Mutating a Minibinder Against a Ferredoxin-Type Protein

The site on this ferredoxin-type protein from Stappiaceae posed a problem of mixed chemistry. Formed largely of loops, it presented charged side chains, exposed backbone and nonpolar groups, all of which an 84-residue helical minibinder had to accommodate. All structures and binding outcomes described here were computed rather than measured.

Target sequence: MSVERNFPAAHVQLRDVSSSPEDRLIRPPWTSETSIQNHCTGCDACVHACPQLILRPDKDNKPFVDFDAGECTFCEKCALACEEPVFDLAKTAPWKHKSVVASSCLQNNGVSCQLCSDVCPVSAFRIETAGARKGHVVVDTELCTGCGSCVSTCPLGAVSLRELPAADPVAA

Starting binder sequence: QEERERRKRRALRRIASALEVILYNPAMGLGMTDEVLREVMELVHDSMDDLARELMLETLTELRDSIDPAYGKMEKYFEELMNQ

Predicted complex (target, then binder):
């Protein structure tokens, strides 16, 4: 005769981390989510090669960019260190992402702040007052490289990097 | 441990940047009103995670009796937000 005591299985309370695409990690320059998922072996060669120390492994050992740690200088050392077809330096742009300024920006709320403009190496930020809302921060997306220098400097975390919509195909 | 220290350093950098912008803002010479400062504290509070909020309150509590009276007001408004 054996008596087996039933323990309820410890369940992991999974919060739905499935969110909008804006919440996904930003992958290194000249990569795509597809190339990362299909070809990255998790070897960390790119993480160690980055002189800005902005690349970190995620939970699956795939690289992402921690823009709170610094900026990308487009030096290509991550791509040159990778031995798999993860990076494609023939891409026309390293990223499709551009800086976006949220409504929480101090300047957009009437408090003078120029930190993002001061750090931008291509001067993509301006404060627009004529023909627009007074004191509104505007990003010139043609100038913006997506380097992330503006992200870490913002005291409110109001600057993020988002992929701009592709040109809309004509819907059938 | 290493992730917690990284988060703490990040939070302290943002706190320092926020205080610099607030205290050295040219509009301070034009009389930043208590209403504007309260709005700024709300924006700062809402932008922070729990670790950053605790560190901000600690920082403001340590500075509240300094020569600049803005610290006392910032501490008061931020503490009110923490207690919501």
């Amino acid at each position: 005769m054996s008596v087996e005591r039933n323990f309820p299985a410890a369940h992991v309370q999974l919060r739905d981390v499935s969110s909008s695409p804006e919440d996904r990690l930003i992958r290194p320059p000249w990569t795509s989510e597809t190339s990362i998922q299909n070809h990255c072996t998790g070897c960390d060669a790119c993480v160690h090669a980055c002189p800005q120390l902005i690349l970190r492994p995620d939970k699956d050992n795939k690289p992402f960019v921690d823009f709170d740690a610094g900026e990308c200088t487009f030096c290509e050392k991550c791509a040159l260190a990778c031995e798999e077809p993860v990076f494609d330096l023939a891409k026309t742009a390293p990223w499709k992402h551009k800086s976006v300024v949220a409504s929480s920006c101090l300047q957009n709320n009437g408090v003078s702040c120029q930190l993002c403009s001061d750090v931008c190496p291509v001067s993509a930020f301006r404060i627009e007052t004529a023909g627009a809302r007074k004191g509104h921060v505007v990003v010139d997306t043609e100038l913006c490289t997506g380097c992330g220098s503006c992200v870490s400097t913002c005291p409110l975390g109001a600057v993020s990097l988002r992929e701009l919509p592709a040109a809309d195909p004509v819907a059938a | 441990q290493e992730e917690r220290e990284r988060r703490k350093r990040r939070a302290l950098r943002r706190i320092a940047s926020a205080l610099e912008v607030i205290l050295y803002n040219p509009a301070m010479g034009l009389g930043m009103t208590d209403e504007v400062l309260r709005e700024v504290m709300e924006l700062v509070h809402d932008s922070m995670d729990d670790l950053a909020r605790e560190l901000m309150l600690e920082t403001l509590t340590e500075l509240r009796d300094s020569i600049d009276p803005a610290y006392g007001k910032m501490e008061k408004y931020f503490e009110e937000l923490m207690n919501q």

Initially, the binder's first helix ran from target Arg56 and Asp68, past Pro155, to a patch formed by Leu106, Cys113 and Leu115. Its second helix touched target Asn109, Val111 and Leu156. Each round mutated the best design so far, termed the baseline.

1. Swapping in A18L, on the first helix, left predicted binding about the same. Ala18 had only grazed target Pro155, whereas leucine packed against it. However, binder Ser17, Val21 and Val40 each lost a contact, which may have offset the gain. The mutation was not kept.

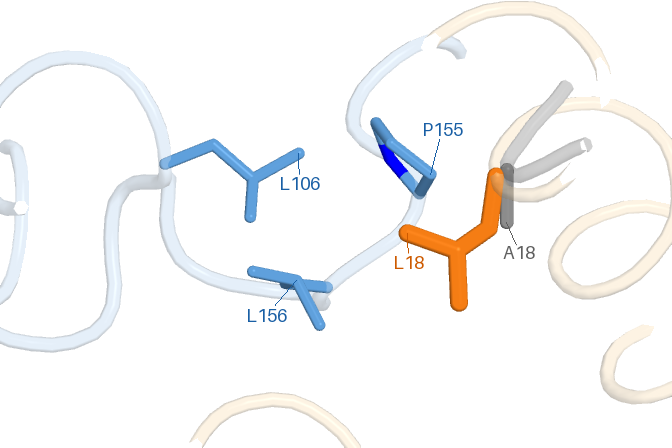
A18L near target Leu106, Pro155 and Leu156, with the old side chain gray, the new one orange and target residues blue. Dashes in these pictures mark polar contacts in a single prediction; some don't hold up in repeat predictions, and the text doesn't count them.

2. L43N, on the second helix, made for a worse binder in the prediction. Leu43 had rested against target Asn109, while asparagine lay against Ser104 and Leu156. Although contacts appeared elsewhere, a polar amide probably replaced leucine's nonpolar bulk poorly. Leucine stayed.

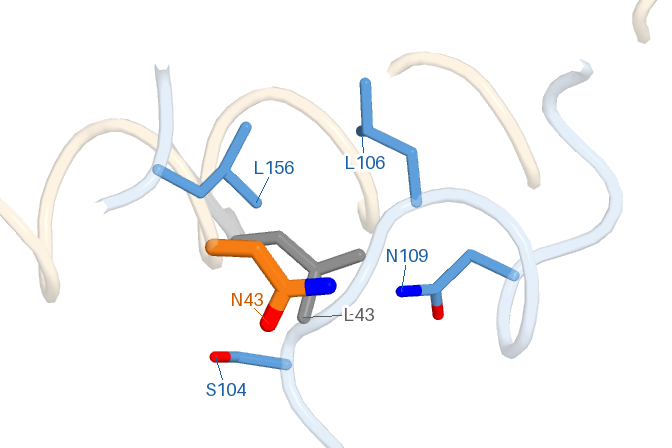
L43N with target Ser104, Leu106, Asn109 and Leu156.

3. R14A was predicted to impair binding severely and was discarded. Arg14, on the first helix, had only brushed target Cys154, Pro155 and Gly157, yet with alanine the binder could not be placed reliably. Such light contacts did not explain so large an effect.

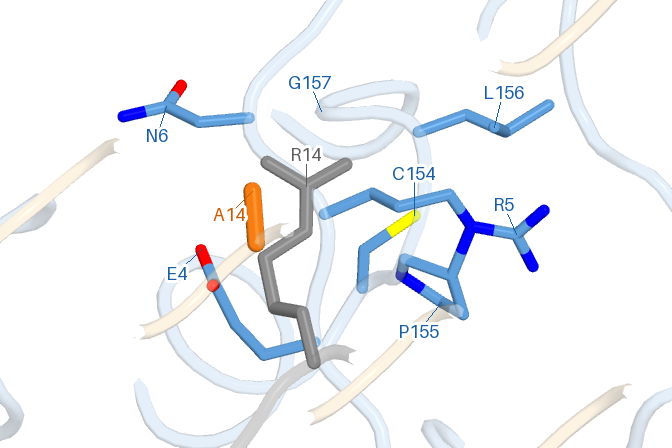
R14A with target residues including Cys154, Pro155, Leu156 and Gly157.

4. With R10Y, the binder was predicted to hold the target more tightly. Arg10, on the first helix, had formed a salt bridge with target Asp68. In a shifted pose, tyrosine hydrogen-bonded to Asp66 and packed against Asp66, Asp68 and Ala69. A broad ring tipped with a hydroxyl apparently suited this acidic loop better than a positive charge. This design became the baseline.

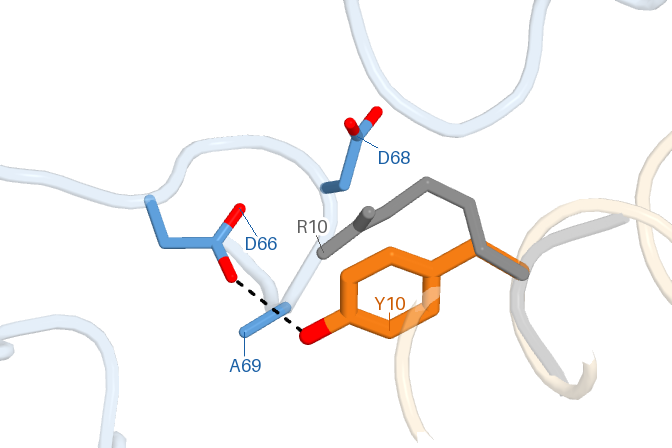
R10Y with target Asp66, Asp68 and Ala69.

5. With Y10R and T61V together, predicted affinity decreased. The pose moved, and the restored arginine touched only target Asp68, giving up tyrosine's contacts with Asp66 and Ala69. Position 61, on the third helix, made no lasting target contact as either residue. The reversion was the likelier cause, given the preceding round, and neither mutation was kept.

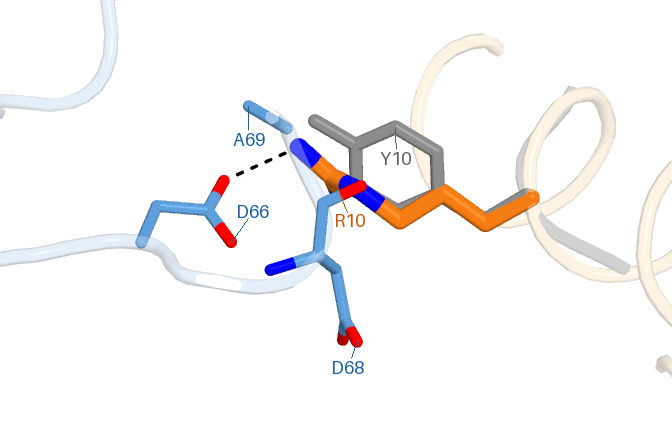
Y10R with target Asp66, Asp68 and Ala69.

6. The modelled interface of E3Q with L43Y was far worse than that of the baseline. On the first helix, neutral Gln3 gave up glutamate's salt bridge with target Arg56. The bulkier Tyr43 retained the contact with target Asn109 and added Leu156, but the pose shifted and binder Tyr10 lost Asp66 and Ala69. Either mutation could have been responsible, and both were dropped.

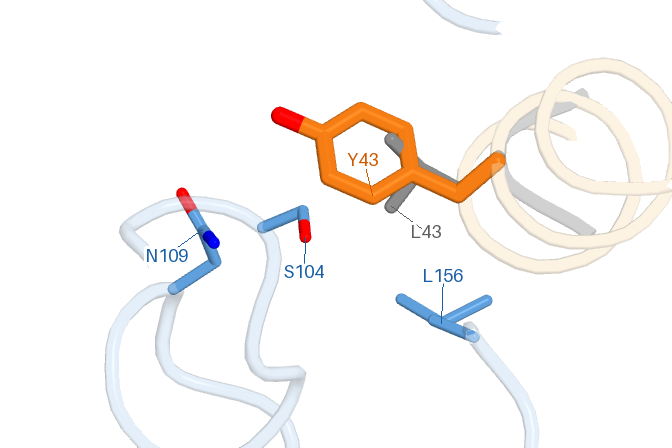
L43Y with target Ser104, Asn109 and Leu156, the old binder laid onto the new pose.

7. Introducing R13Q and V21Y, both on the first helix, left a much weaker predicted binder, with no dependable pose. Arg13 had hydrogen-bonded to the backbone of target Asp68, and Val21 had packed against Cys113 and Leu115. Glutamine may have been too short, or tyrosine too large, but the effects could not be separated. The baseline stood.

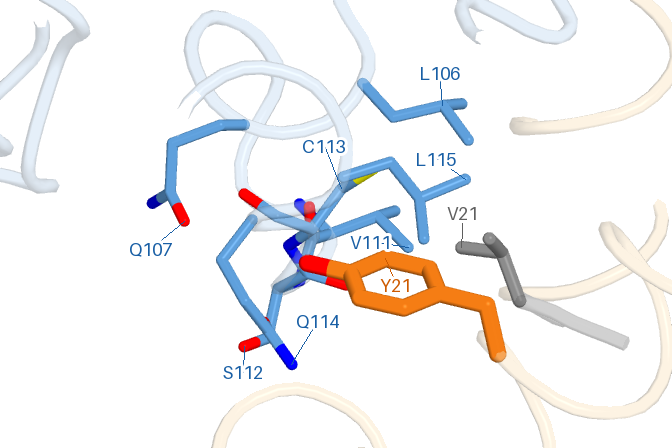
V21Y laid onto the earlier pose, with target residues including Leu106, Cys113 and Leu115.

8. R6Y made for a poorer binder in the model. Arg6, on the first helix, had packed against target Arg56 despite their like charges. Tyrosine removed that repulsion, kept the packing and hydrogen-bonded to target Asp66, but the pose shifted and binder Tyr10 lost its hold on Asp66. The two tyrosines seemed to compete for one partner, and Arg6 was retained.

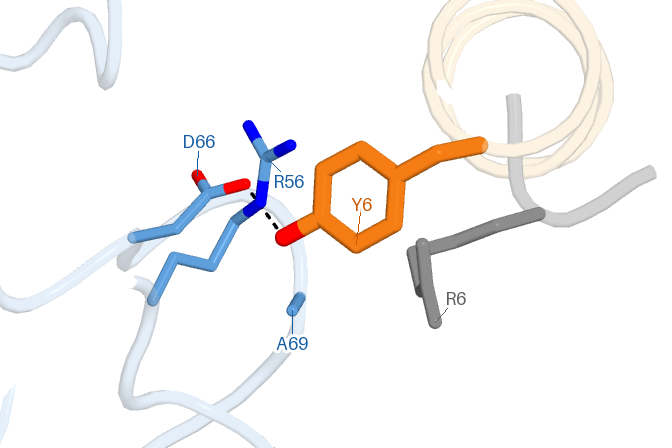
R6Y with target Arg56, Asp66 and Ala69.

9. R14W greatly impaired predicted binding and was rejected. In this baseline, Arg14 packed against target Pro155 and Leu156 and hydrogen-bonded to the backbone of both. With tryptophan, no credible pose emerged. Since alanine had fared similarly, the position probably needed arginine's flexible reach and hydrogen-bond donors, which bulk alone could not replace.

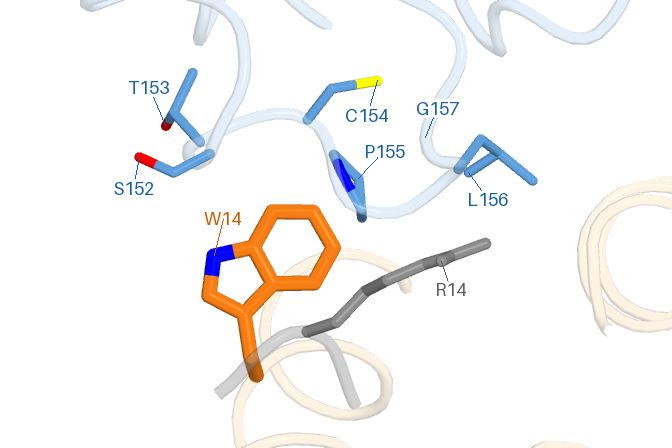
R14W laid onto the earlier pose, with target Ser152 through Gly157.

10. The P26I variant was computed to bind more tightly and became the baseline. Neither residue, at the end of the first helix, steadily touched the target. The pose shifted: binder Ser17 regained target Pro155 and the backbone of binder Leu30 hydrogen-bonded to Lys134, although Tyr10 lost Asp66 and Ala69. The benefit was presumably indirect, with the removal of proline's constraint letting the following loop settle differently.

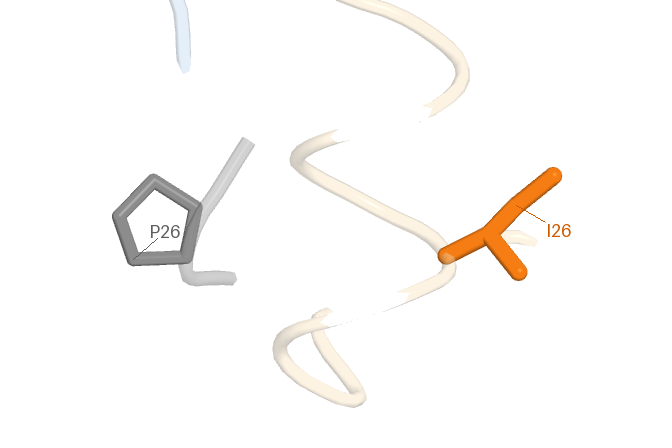
P26I, the old binder laid onto the new pose, with no target residue close enough to be drawn.

11. With S47N, predicted affinity stayed about level. Serine and asparagine, on the second helix, both packed against target Leu156, suggesting that either small polar residue sufficed. Binder Met32 gained a contact with target Val111 and Leu43 one with Ser104, while Val40 lost Leu106. The baseline was unchanged.

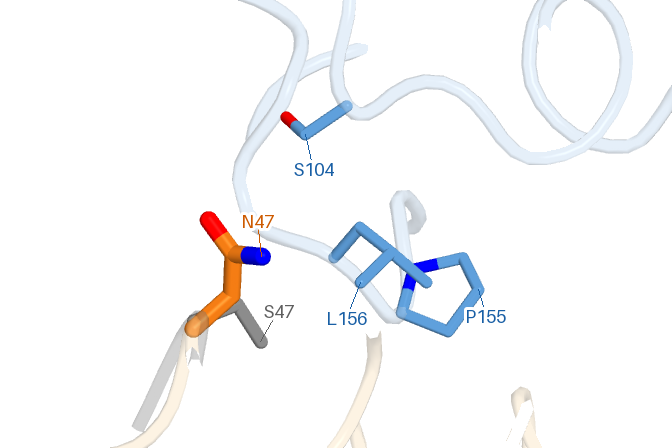
S47N with target Ser104, Pro155 and Leu156.

12. The computed interface of L30F was roughly as good as that of the baseline. In the loop after the first helix, leucine's backbone hydrogen bond to target Lys134 gave way to phenylalanine packing on Ser112. Binder Arg14 also lost its hydrogen bond to target Leu156. The added packing seemed only to balance these losses, so Leu30 stayed.

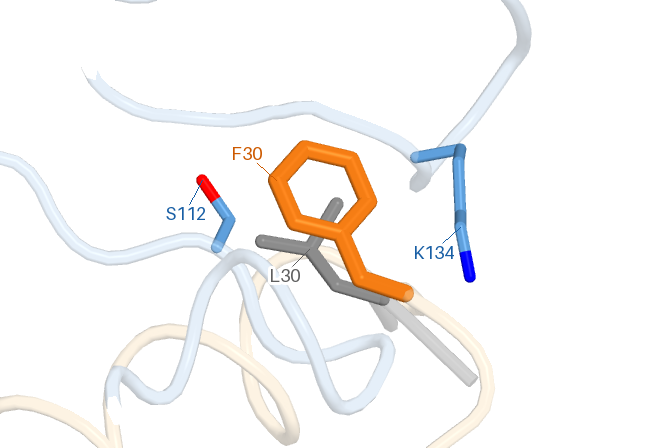
L30F with target Ser112 and Lys134.

13. Swapping in S17R and S47N gave a stronger predicted binder, and both were carried forward. Ser17, on the first helix, had touched target Pro155 and hydrogen-bonded to the backbone of Thr153. Arginine instead packed against Leu115 and Thr153 and hydrogen-bonded to the backbone of Ser152, while binder Tyr10 recovered Asp66 and Ala69. Asn47 again lay against target Leu156. Because S47N alone had been neutral, the gain probably came from arginine, whose long chain offered both nonpolar surface and a polar tip.

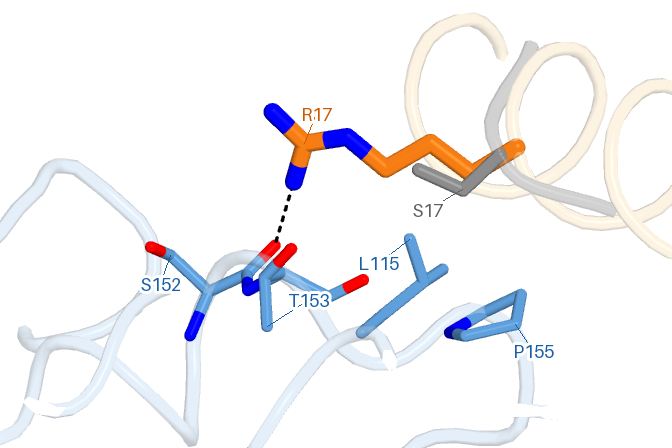
S17R with target Leu115, Ser152, Thr153 and Pro155.

14. A18P made for a worse predicted binder and was set aside. Proline packed against target Pro155 and Leu156, where alanine had made little contact, but the pose shifted, parting binder Arg6 from target Arg56 and Tyr10 from Asp66. Since leucine had been tolerated here, the likely cause was distortion of the helix by proline, which lacks a backbone hydrogen-bond donor.

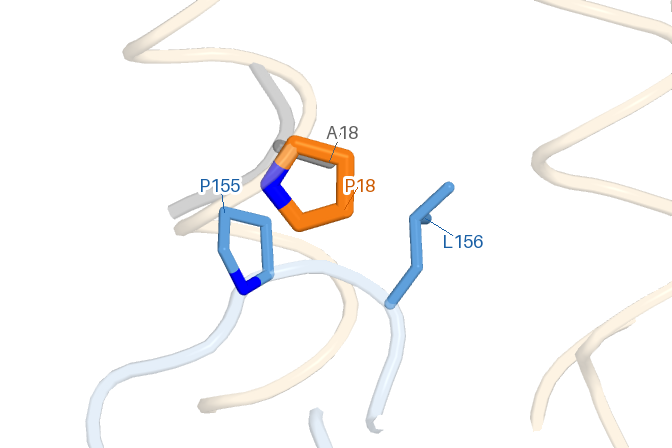
A18P with target Pro155 and Leu156, the old binder laid onto the new pose.

15. V21S with L43V was predicted to impair binding greatly, and neither was adopted. Val21 had packed against target Leu106, Cys113 and Leu115, which serine scarcely reached. Val43 preserved leucine's contacts with target Ser104 and Asn109, though binder Asn47 lost Leu156. Loss of nonpolar packing at position 21 was a plausible cause, but neither mutation was tested alone.

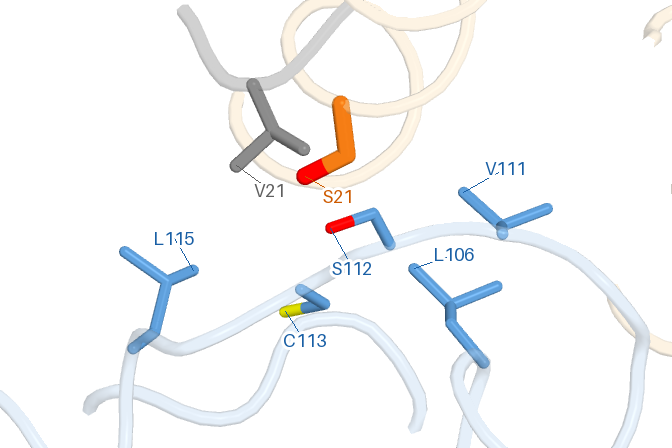
V21S with target Leu106, Val111, Ser112, Cys113 and Leu115.

The best design was that of round 13, carrying R10Y, S17R, P26I and S47N. Its interface was modelled with confidence, and its predicted binding was far better than that of the starting design.

Final binder sequence: QEERERRKRYALRRIARALEVILYNIAMGLGMTDEVLREVMELVHDNMDDLARELMLETLTELRDSIDPAYGKMEKYFEELMNQ

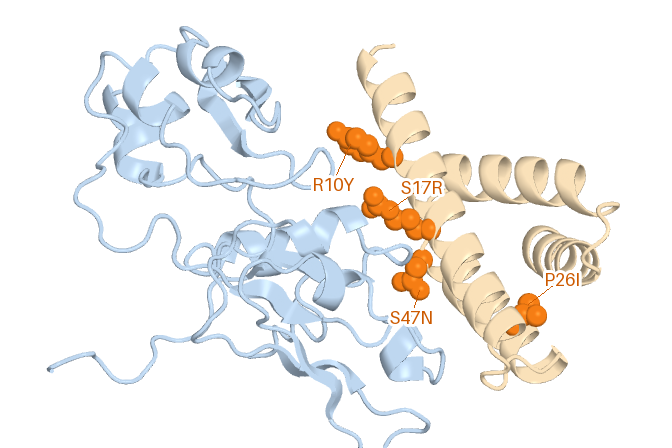
The final complex, with the target pale blue, the binder pale orange and the side chains that differ from the start shown as orange spheres.

Overall, the predictions favored a first helix that carried most of the interface: tyrosine at position 10 against the target's Asp66–Ala69 loop, and arginines at 14 and 17 bonding to the backbone of target Pro155 and Ser152. They also favored isoleucine over proline at 26, away from direct contact, and leucine over asparagine at 43, beside target Ser104 and Asn109. Evidence from paired mutations tentatively supported keeping Glu3 opposite target Arg56, Arg13 near Asp68, and a compact nonpolar residue at 21 against Leu106, Cys113 and Leu115. Positions 30 and 47 tolerated the alternatives tried. The predictions argued against alanine or tryptophan at 14, proline at 18, and a second tyrosine at 6 competing for target Asp66.